# Editing a three-helix minibinder against a Methanosarcina DUF488 protein

The target is a DUF488 domain-containing protein from an unclassified Methanosarcina, possibly just one domain of it: MEVKMLLETDFAHLKENISKNTEARFYVIMQHPPKYVRFNQIQECRILSPSDELLQKYKFGSVTWDGFKKKYLNDLKNPIARARIKFIAQESKVHDVYLVSDCDSEDYCYRILLQDAIENFK

The starting binder is a 64-residue minibinder: MSEEERKRFAREYLRELYGTLAKEDPKLGEAFLKLLKKFEGSEDKGNVADDFEDELEKVIKAKQ

Predicted complex (target, then binder):
């Protein structure tokens, strides 16, 4: 019995991953994603992205990672965000689901925080 | 994924969203339905859910 997974990819590998896994679902979690080829498996999901303000504060050192994490996780308590997280968690039980972003570091990427939130909902 | 399958998932998500909002506050559920009527006839393609969610978030914040 195959275990379905919550995965990640960047835009450079997006088309490749769609081609290799035609049953997977892809969620773009960015406020301002780059141009990419649209496929039915891809949905944009801005409600799960950190705000522009929060991303800039972290980028320019106005907030620590711990401060970013606290604010982002609090922003995810939004009922729209909660509904999306629940839906993705349920979907990842029967499909591989990719979170698409372009974080510079896996250790300090909001994708990791979102992955944990989704997994905790399972 | 076919276009029909994508539309089915979009409908399932909207149903989940309504349930979440209405459970938290019936007035939020009413706001959801009212806003949904404004999107009636919109094409169910690409980022329709994001556009709807952007407007819904504005409505929720306005009721605070």
């Amino acid at each position: 019995m195959e275990v379905k997974m919550l995965l990640e990819t960047d835009f450079a590998h997006l088309k490749e991953n769609i081609s290799k896994n035609t049953e997977a679902r892809f969620y773009v979690i960015m406020q301002h994603p780059p141009k990419y080829v649209r496929f039915n498996q891809i949905q944009e999901c801005r409600i799960l992205s950190p705000s522009d303000e929060l991303l800039q504060k972290y980028k320019f050192g106005s907030v620590t990672w711990d401060g970013f994490k606290k604010k982002y996780l609090n922003d995810l308590k939004n009922p729209i965000a909660r509904a999306r997280i629940k839906f993705i968690a349920q979907e990842s039980k029967v499909h591989d689901v990719y979170l698409v972003s372009d974080c510079d570091s896996e250790d300090y990427c909001y994708r990791i925080l979102l992955q944990d939130a989704i997994e905790n909902f399972k | 994924m076919s276009e029909e399958e994508r539309k089915r998932f979009a409908r399932e998500y909207l149903r989940e969203l309504y349930g979440t909002l209405a459970k938290e506050d019936p007035k939020l559920g009413e706001a959801f339905l009212k806003l949904l009527k404004k999107f009636e006839g919109s094409e169910d393609k690409g980022n329709v859910a994001d556009d709807f969610e952007d407007e819904l978030e504005k409505v929720i914040k306005a009721k605070q």

The site centres on a target helix presenting P79, I80, R82, A83, R84, K86 and F87, so it mixes hydrophobic surface with positive charge. Nearby lie the target's N78, E44, R46 and I47, plus a patch formed by R25, N40 and Q41. The binder engages it through its N-terminus and helices 1 and 3.

All structures and binding effects here are computed, not measured in a laboratory. Each candidate is built on the best design so far, called the parent, and its edits are carried forward only if it beats that parent.

## 1. R6H and E24I

Both positions are in binder helix 1. R6 rests against target N40, while E24 touches target P79 and forms a salt bridge with R82. Modelled against the target, this variant shows a loss in affinity.

H6 hydrogen-bonds to the N40 backbone and I24 still reaches P79, but the R82 bridge is gone. Binder M1 also leaves N40, and L21 leaves P79. The missing charge pair may matter, though the edits cannot be separated.

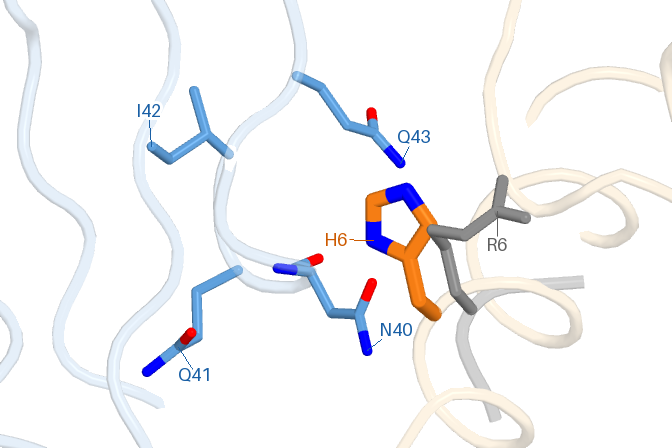
R6H beside target N40, Q41 and Q43, with the old side chain gray, the new one orange and target residues blue. Only one of the repeated predictions is pictured each time, with dashes for its possible hydrogen bonds; some don't hold up in repeat predictions, and the text doesn't count them.

## 2. R6V, Y13M, D51A and E57R

In helix 1, R6 touches target N40 and Y13 lies across target A83, R84 and F87. In helix 3, D51 pairs with target R46 and E57 hydrogen-bonds to target N78. The predicted effect on binding, judged against the parent, is a large reduction.

The complex cannot be modelled reliably, so there are no new contacts to read. Losing a central aromatic ring and making the binder more positive against a basic site are both plausible causes.

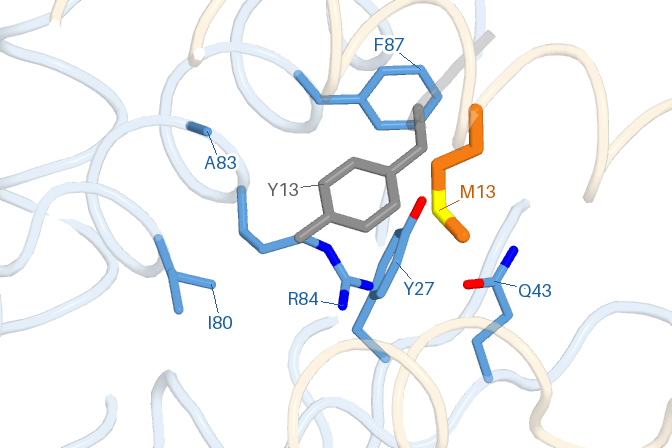
Y13M with target I80, A83, R84 and F87.

## 3. S2T and D50F

S2, in the N-terminal loop, only grazes target N40. D50, in helix 3, bonds to both the side chain and backbone of target R46, but sits near the like-charged target E44. What these edits do to predicted binding is leave it about as is.

T2 changes little, and F50 lies against E44 and R46. Binder D51 loses its R46 bridge, and E57 its N78 bond. Relief from repulsion may roughly offset the lost polar contacts.

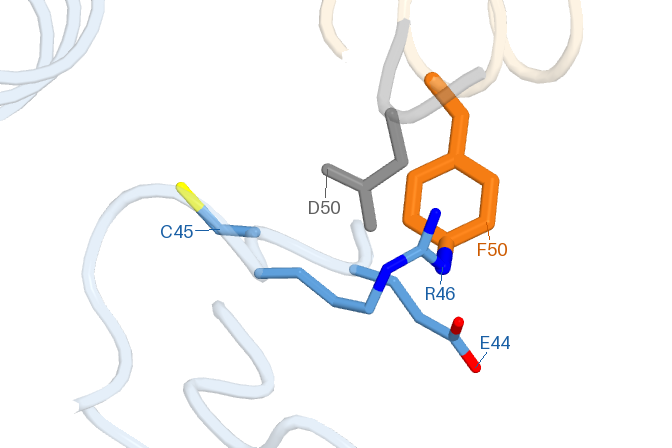
D50F with target E44, C45 and R46.

## 4. N47E and E53Y

Both are in helix 3. N47 brushes target R38 and E44, while E53 touches target I80 and forms a salt bridge with R84. If you make these edits, predicted binding goes down sharply.

No dependable binding pose emerges. Tyrosine cannot replace the charge pair with R84, and E47 might add repulsion near E44, but either explanation is an inference.

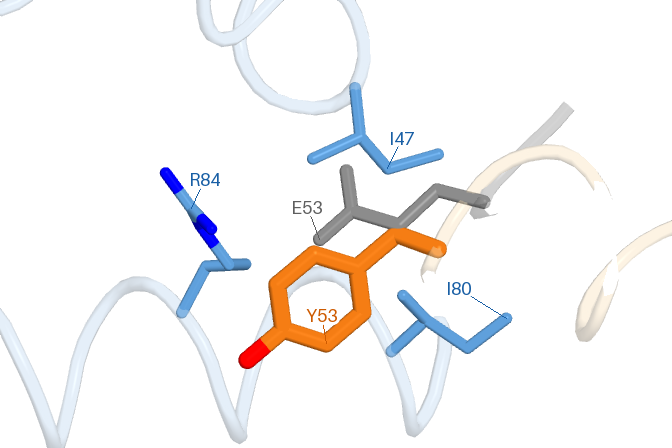
E53Y with target I47, I80 and R84.

## 5. E12I, L56F, E57Y and I60L

E12, in helix 1, leans on target F87. In helix 3, L56 touches target I80, E57 bonds to target N78, and I60 covers target P79 and I80. The variant gives a computed loss in affinity.

I12, F56 and L60 keep their predecessors' partners, while Y57 trades the hydrogen bond for contact with target I47 and I80. Binder E16 loses its salt bridge with target K86, and E24 slips off P79. Extra hydrophobic bulk here apparently fails to cover those losses.

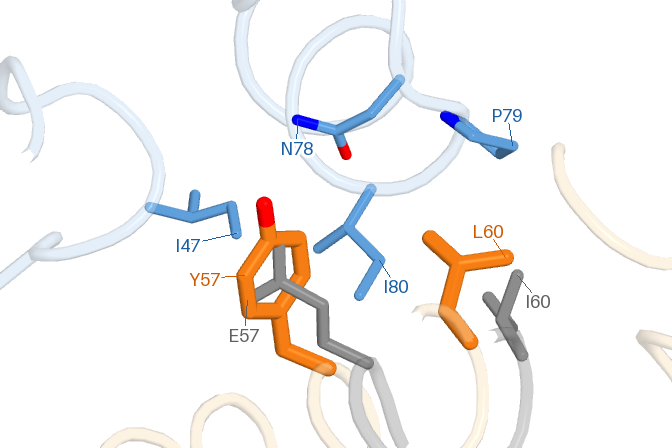
E57Y and I60L with target I47, N78, P79 and I80.

## 6. M1E, F9M, D50E and E57F

M1 nestles among target R25, N40 and Q41, and F9 in helix 1 also touches R25. D50 engages target E44 and R46, and E57 bonds to target N78. Judged against the parent, the predicted effect is roughly neutral.

E1 finds no lasting partner, and M9 moves to target F87 and E91. The longer E50 reaches target R38 for a salt bridge and bonds to the E44 backbone, while F57 meets target I47 and I80. Gains and losses seem to cancel.

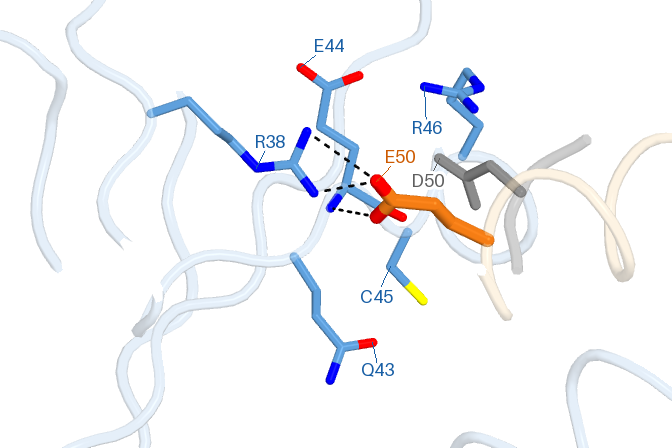
D50E with target R38, E44 and R46.

## 7. R6F

This edit stands alone, replacing the helix 1 arginine that rests on target N40. What R6F does to predicted binding is weaken it.

F6 makes no sustained contact, and binder F9 comes away from target R25. A long, flexible, polar side chain probably suits this polar edge better than a rigid ring.

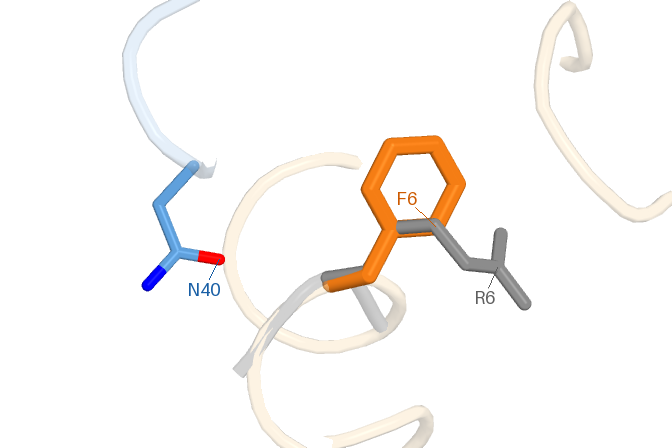
R6F near target N40, with the old binder laid onto the new pose.

## 8. F39Y

F39 sits in helix 2 and has no regular contact with the target. If you make F39Y, predicted binding stays about where it was.

Y39 does not reach the target either, which probably explains the indifference. Elsewhere, binder F9 gains contact with target F87 and E57 loses its bond to target N78.

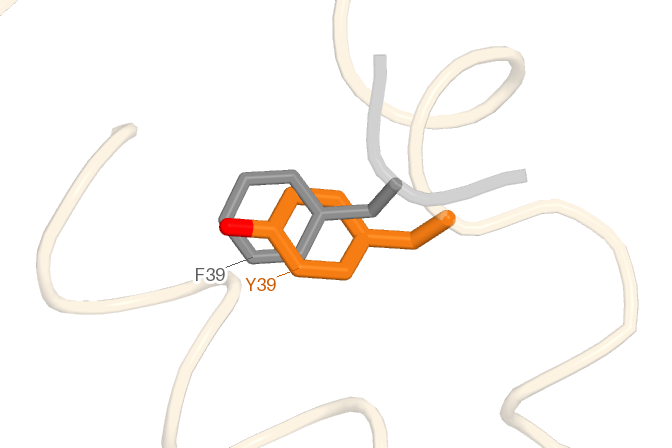
F39Y, with no target residue close enough to draw.

## 9. E53V

Here only E53 changes, the residue that lies against target I80 and pairs with R84. Variant E53V shows a predicted loss in affinity.

V53 touches target I47 and I80, and binder R6 gains a bond to the target's N40 backbone, but the R84 bridge disappears. Together with candidate 4, this suggests that hydrophobic contact is a poor exchange for the negative charge at 53.

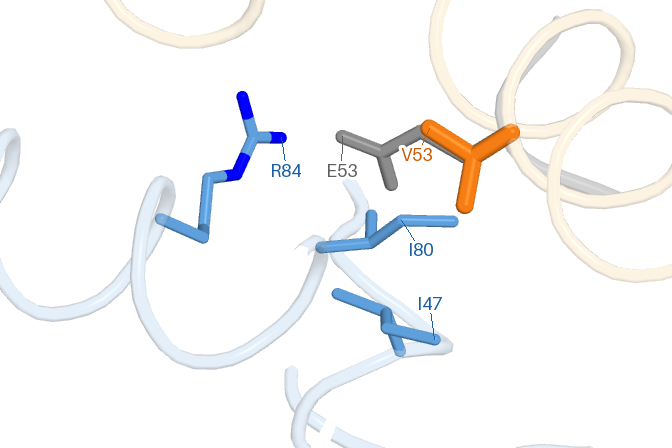
E53V with target I47, I80 and R84.

## 10. R6L, F9Y, L17I and D51E

Along helix 1, R6 touches target N40, F9 touches target R25, and L17 sits on target I80 and A83. D51 pairs with target R46. The computed effect on binding, relative to the parent, is a steep reduction.

The model cannot place the binder with confidence. Three edits look conservative, but even leucine to isoleucine moves a branch toward the backbone and could spoil a close fit. No single edit can be blamed.

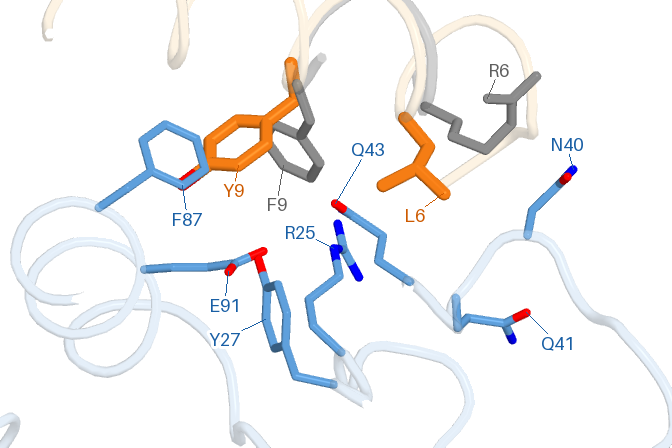
R6L and F9Y near target R25, N40 and F87, with the variant laid onto the earlier design's pose.

## 11. L17S and D50E

L17 covers target I80 and A83, while D50 sits by target E44 and R46. These edits weaken predicted binding severely.

The pose is too uncertain to interpret. D50E was tolerated within candidate 6, so suspicion falls on L17S, whose small polar side chain would leave that hydrophobic patch poorly covered.

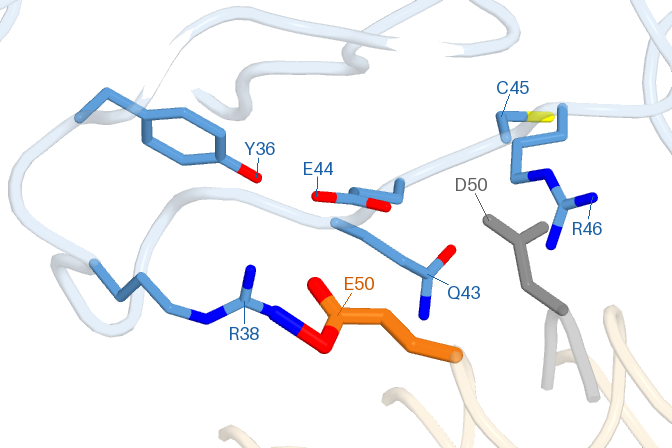
D50E with target R38, E44 and R46.

## 12. E3Y and Y13I

E3, at the start of helix 1, only skims target N40, whereas Y13 spans target A83, R84 and F87. Make these edits and predicted binding drops a long way.

Again no reliable complex forms in the model. Given how little E3 touches, the likelier cause is that isoleucine cannot cover the ring's surface, a reading that also fits Y13M in candidate 2.

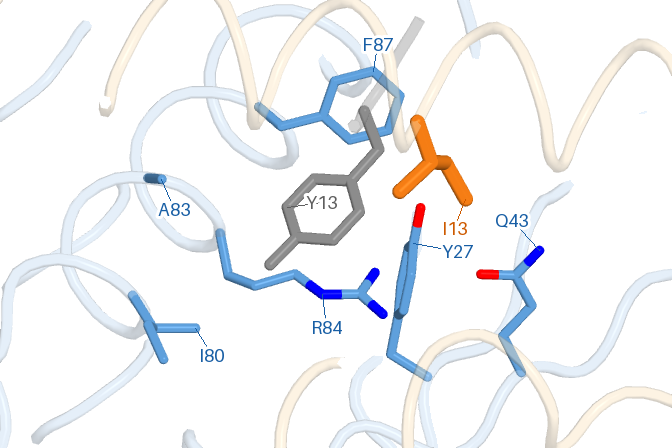
Y13I with target A83, R84 and F87.

## 13. T20E and E57D

T20, in helix 1, touches target A83, and E57 hydrogen-bonds to target N78. Modelled against the target, this variant shows a gain in affinity and becomes the parent.

E20 keeps the A83 contact and forms salt bridges with target R82 and K86. The shorter D57 retains the N78 bond, and binder Y13 gains a hydrogen bond to target R84. An acid between two basic residues is an attractive explanation, although neither edit is tested alone.

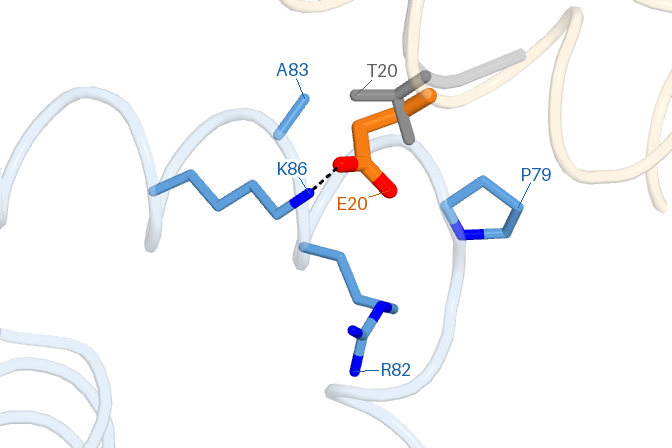
T20E with target P79, R82, A83 and K86.

## 14. F9S and D50L

In this parent, F9 touches target R25, F87 and H95. D50 still bonds to target R46 and sits close to E44. The predicted effect on binding, judged against the parent, is a large reduction.

S9 holds no steady contact. L50 lies against E44 and R46 without the aspartate's polar bonds, and binder D51 loses its R46 bridge. Weakening two separate parts of the interface at once may be too much.

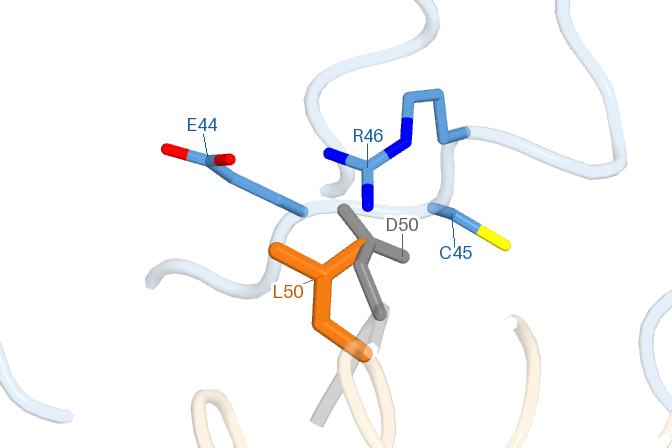
D50L with target E44, C45 and R46.

## 15. S2T, F9S, E16T and A49I

Neither S2 nor A49, in helix 3, has a steady target contact. F9 touches target R25, F87 and H95, and E16 in helix 1 rests on target A83 and K86. What this set does to predicted binding is strengthen it, so all four edits carry forward.

The new residues make only glancing contacts with the target: T2 with N40, S9 with F87 and E91, T16 with A83, K86 and F87, and I49 with R84. Binder Y13 loses its R84 hydrogen bond and E20 its R82 bridge. An unfavorable pairing of binder E5 with target E23 disappears, but the contacts do not really explain the gain.

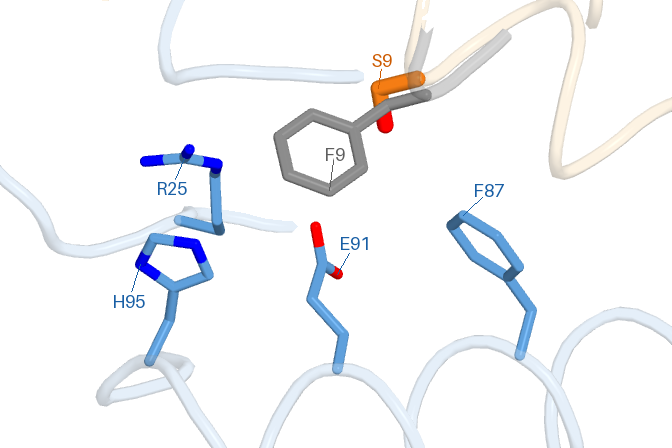
F9S with target R25, F87, E91 and H95.

## 16. M1N and K61F

M1 lies among target R25, N40 and Q41, with its backbone bonded to N40. K61, late in helix 3, just brushes target N78. If you make these edits, predicted binding goes down sharply.

N1 loses hold of the target, while F61 settles against N78. Losing the methionine's contacts may contribute, but M1E lost them too in the roughly neutral candidate 6, so any dependence on M1 seems to vary with context.

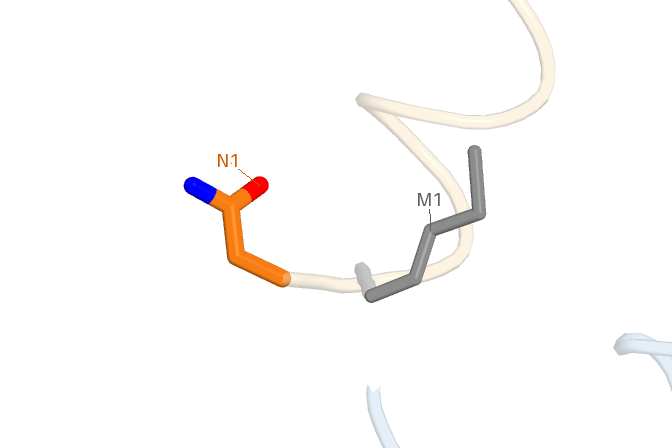
M1N with the old binder laid onto the new pose and no target residue close enough to draw.

## 17. D50L

D50 forms a salt bridge and a backbone hydrogen bond with target R46, still beside the like-charged target E44. Variant D50L shows a predicted gain in affinity and is kept.

L50 lies against E44 and R46. Binder D51 loses its R46 bridge, but Y13 regains its bond to target R84, and T16 settles onto target A83 and K86. Leucine plausibly removes repulsion while covering the nonpolar stems of those side chains.

The benefit appears to depend on context. D50F was neutral alongside S2T, and candidate 14 had both S9 and L50 yet fared far worse in the predictions. This design differs from that one only by S2T, E16T and A49I.

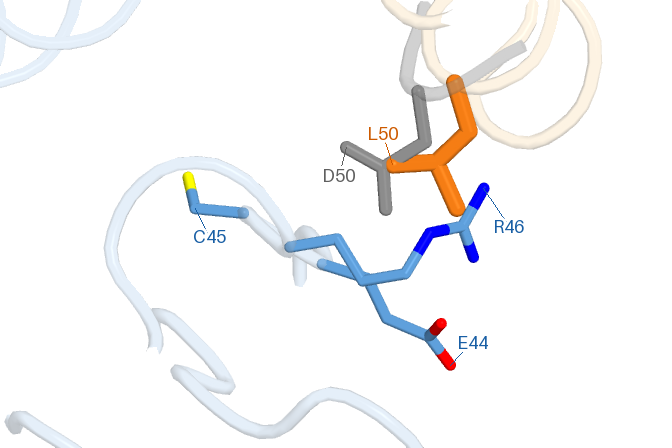
D50L with target E44, C45 and R46.

## The resulting design

Candidate 17 is the best overall, carrying S2T, F9S, E16T, T20E, A49I, D50L and E57D: MTEEERKRSAREYLRTLYGELAKEDPKLGEAFLKLLKKFEGSEDKGNVILDFEDELDKVIKAKQ

It is predicted to bind far better than the starting design, with a confidently modelled interface.

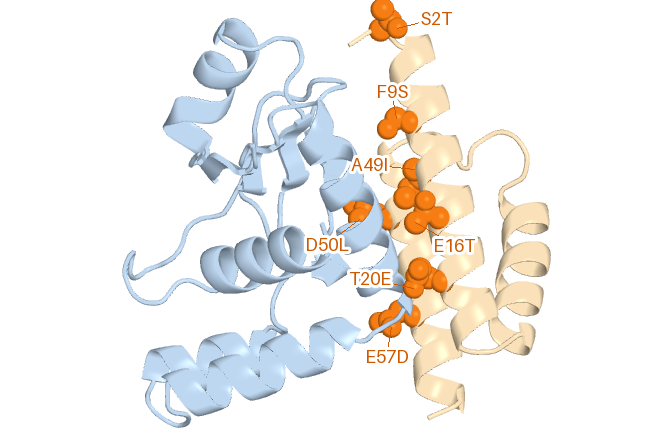
The final complex, with the target pale blue, the binder pale orange and side chains that differ from the start as orange spheres.

## What this target wants from a binder

The predictions favor close hydrophobic cover of the target's P79, I80, A83 and F87. Binder Y13 and L17 provide the centre, supported by L21 and I60. Every candidate that changes 13 or 17 loses its pose, though always with other edits present, so an aromatic ring and a leucine are the safer choices.

Around that centre, they favor acids facing the target's basic residues: E20 for R82 and K86, E53 for R84, and D54 for R46. A hydrogen-bonding residue such as D57 suits target N78. At binder position 50, beside target E44, leucine beats aspartate in the final background. At the polar edge around target N40, the models favor keeping R6 and, less clearly, M1.

The predictions argue against trading E53's charge for hydrophobic contact, putting phenylalanine at 6, or simply adding bulk around target I80. They also warn against judging an edit apart from its background, since F9S and D50L each appear in both improved and much weaker candidates.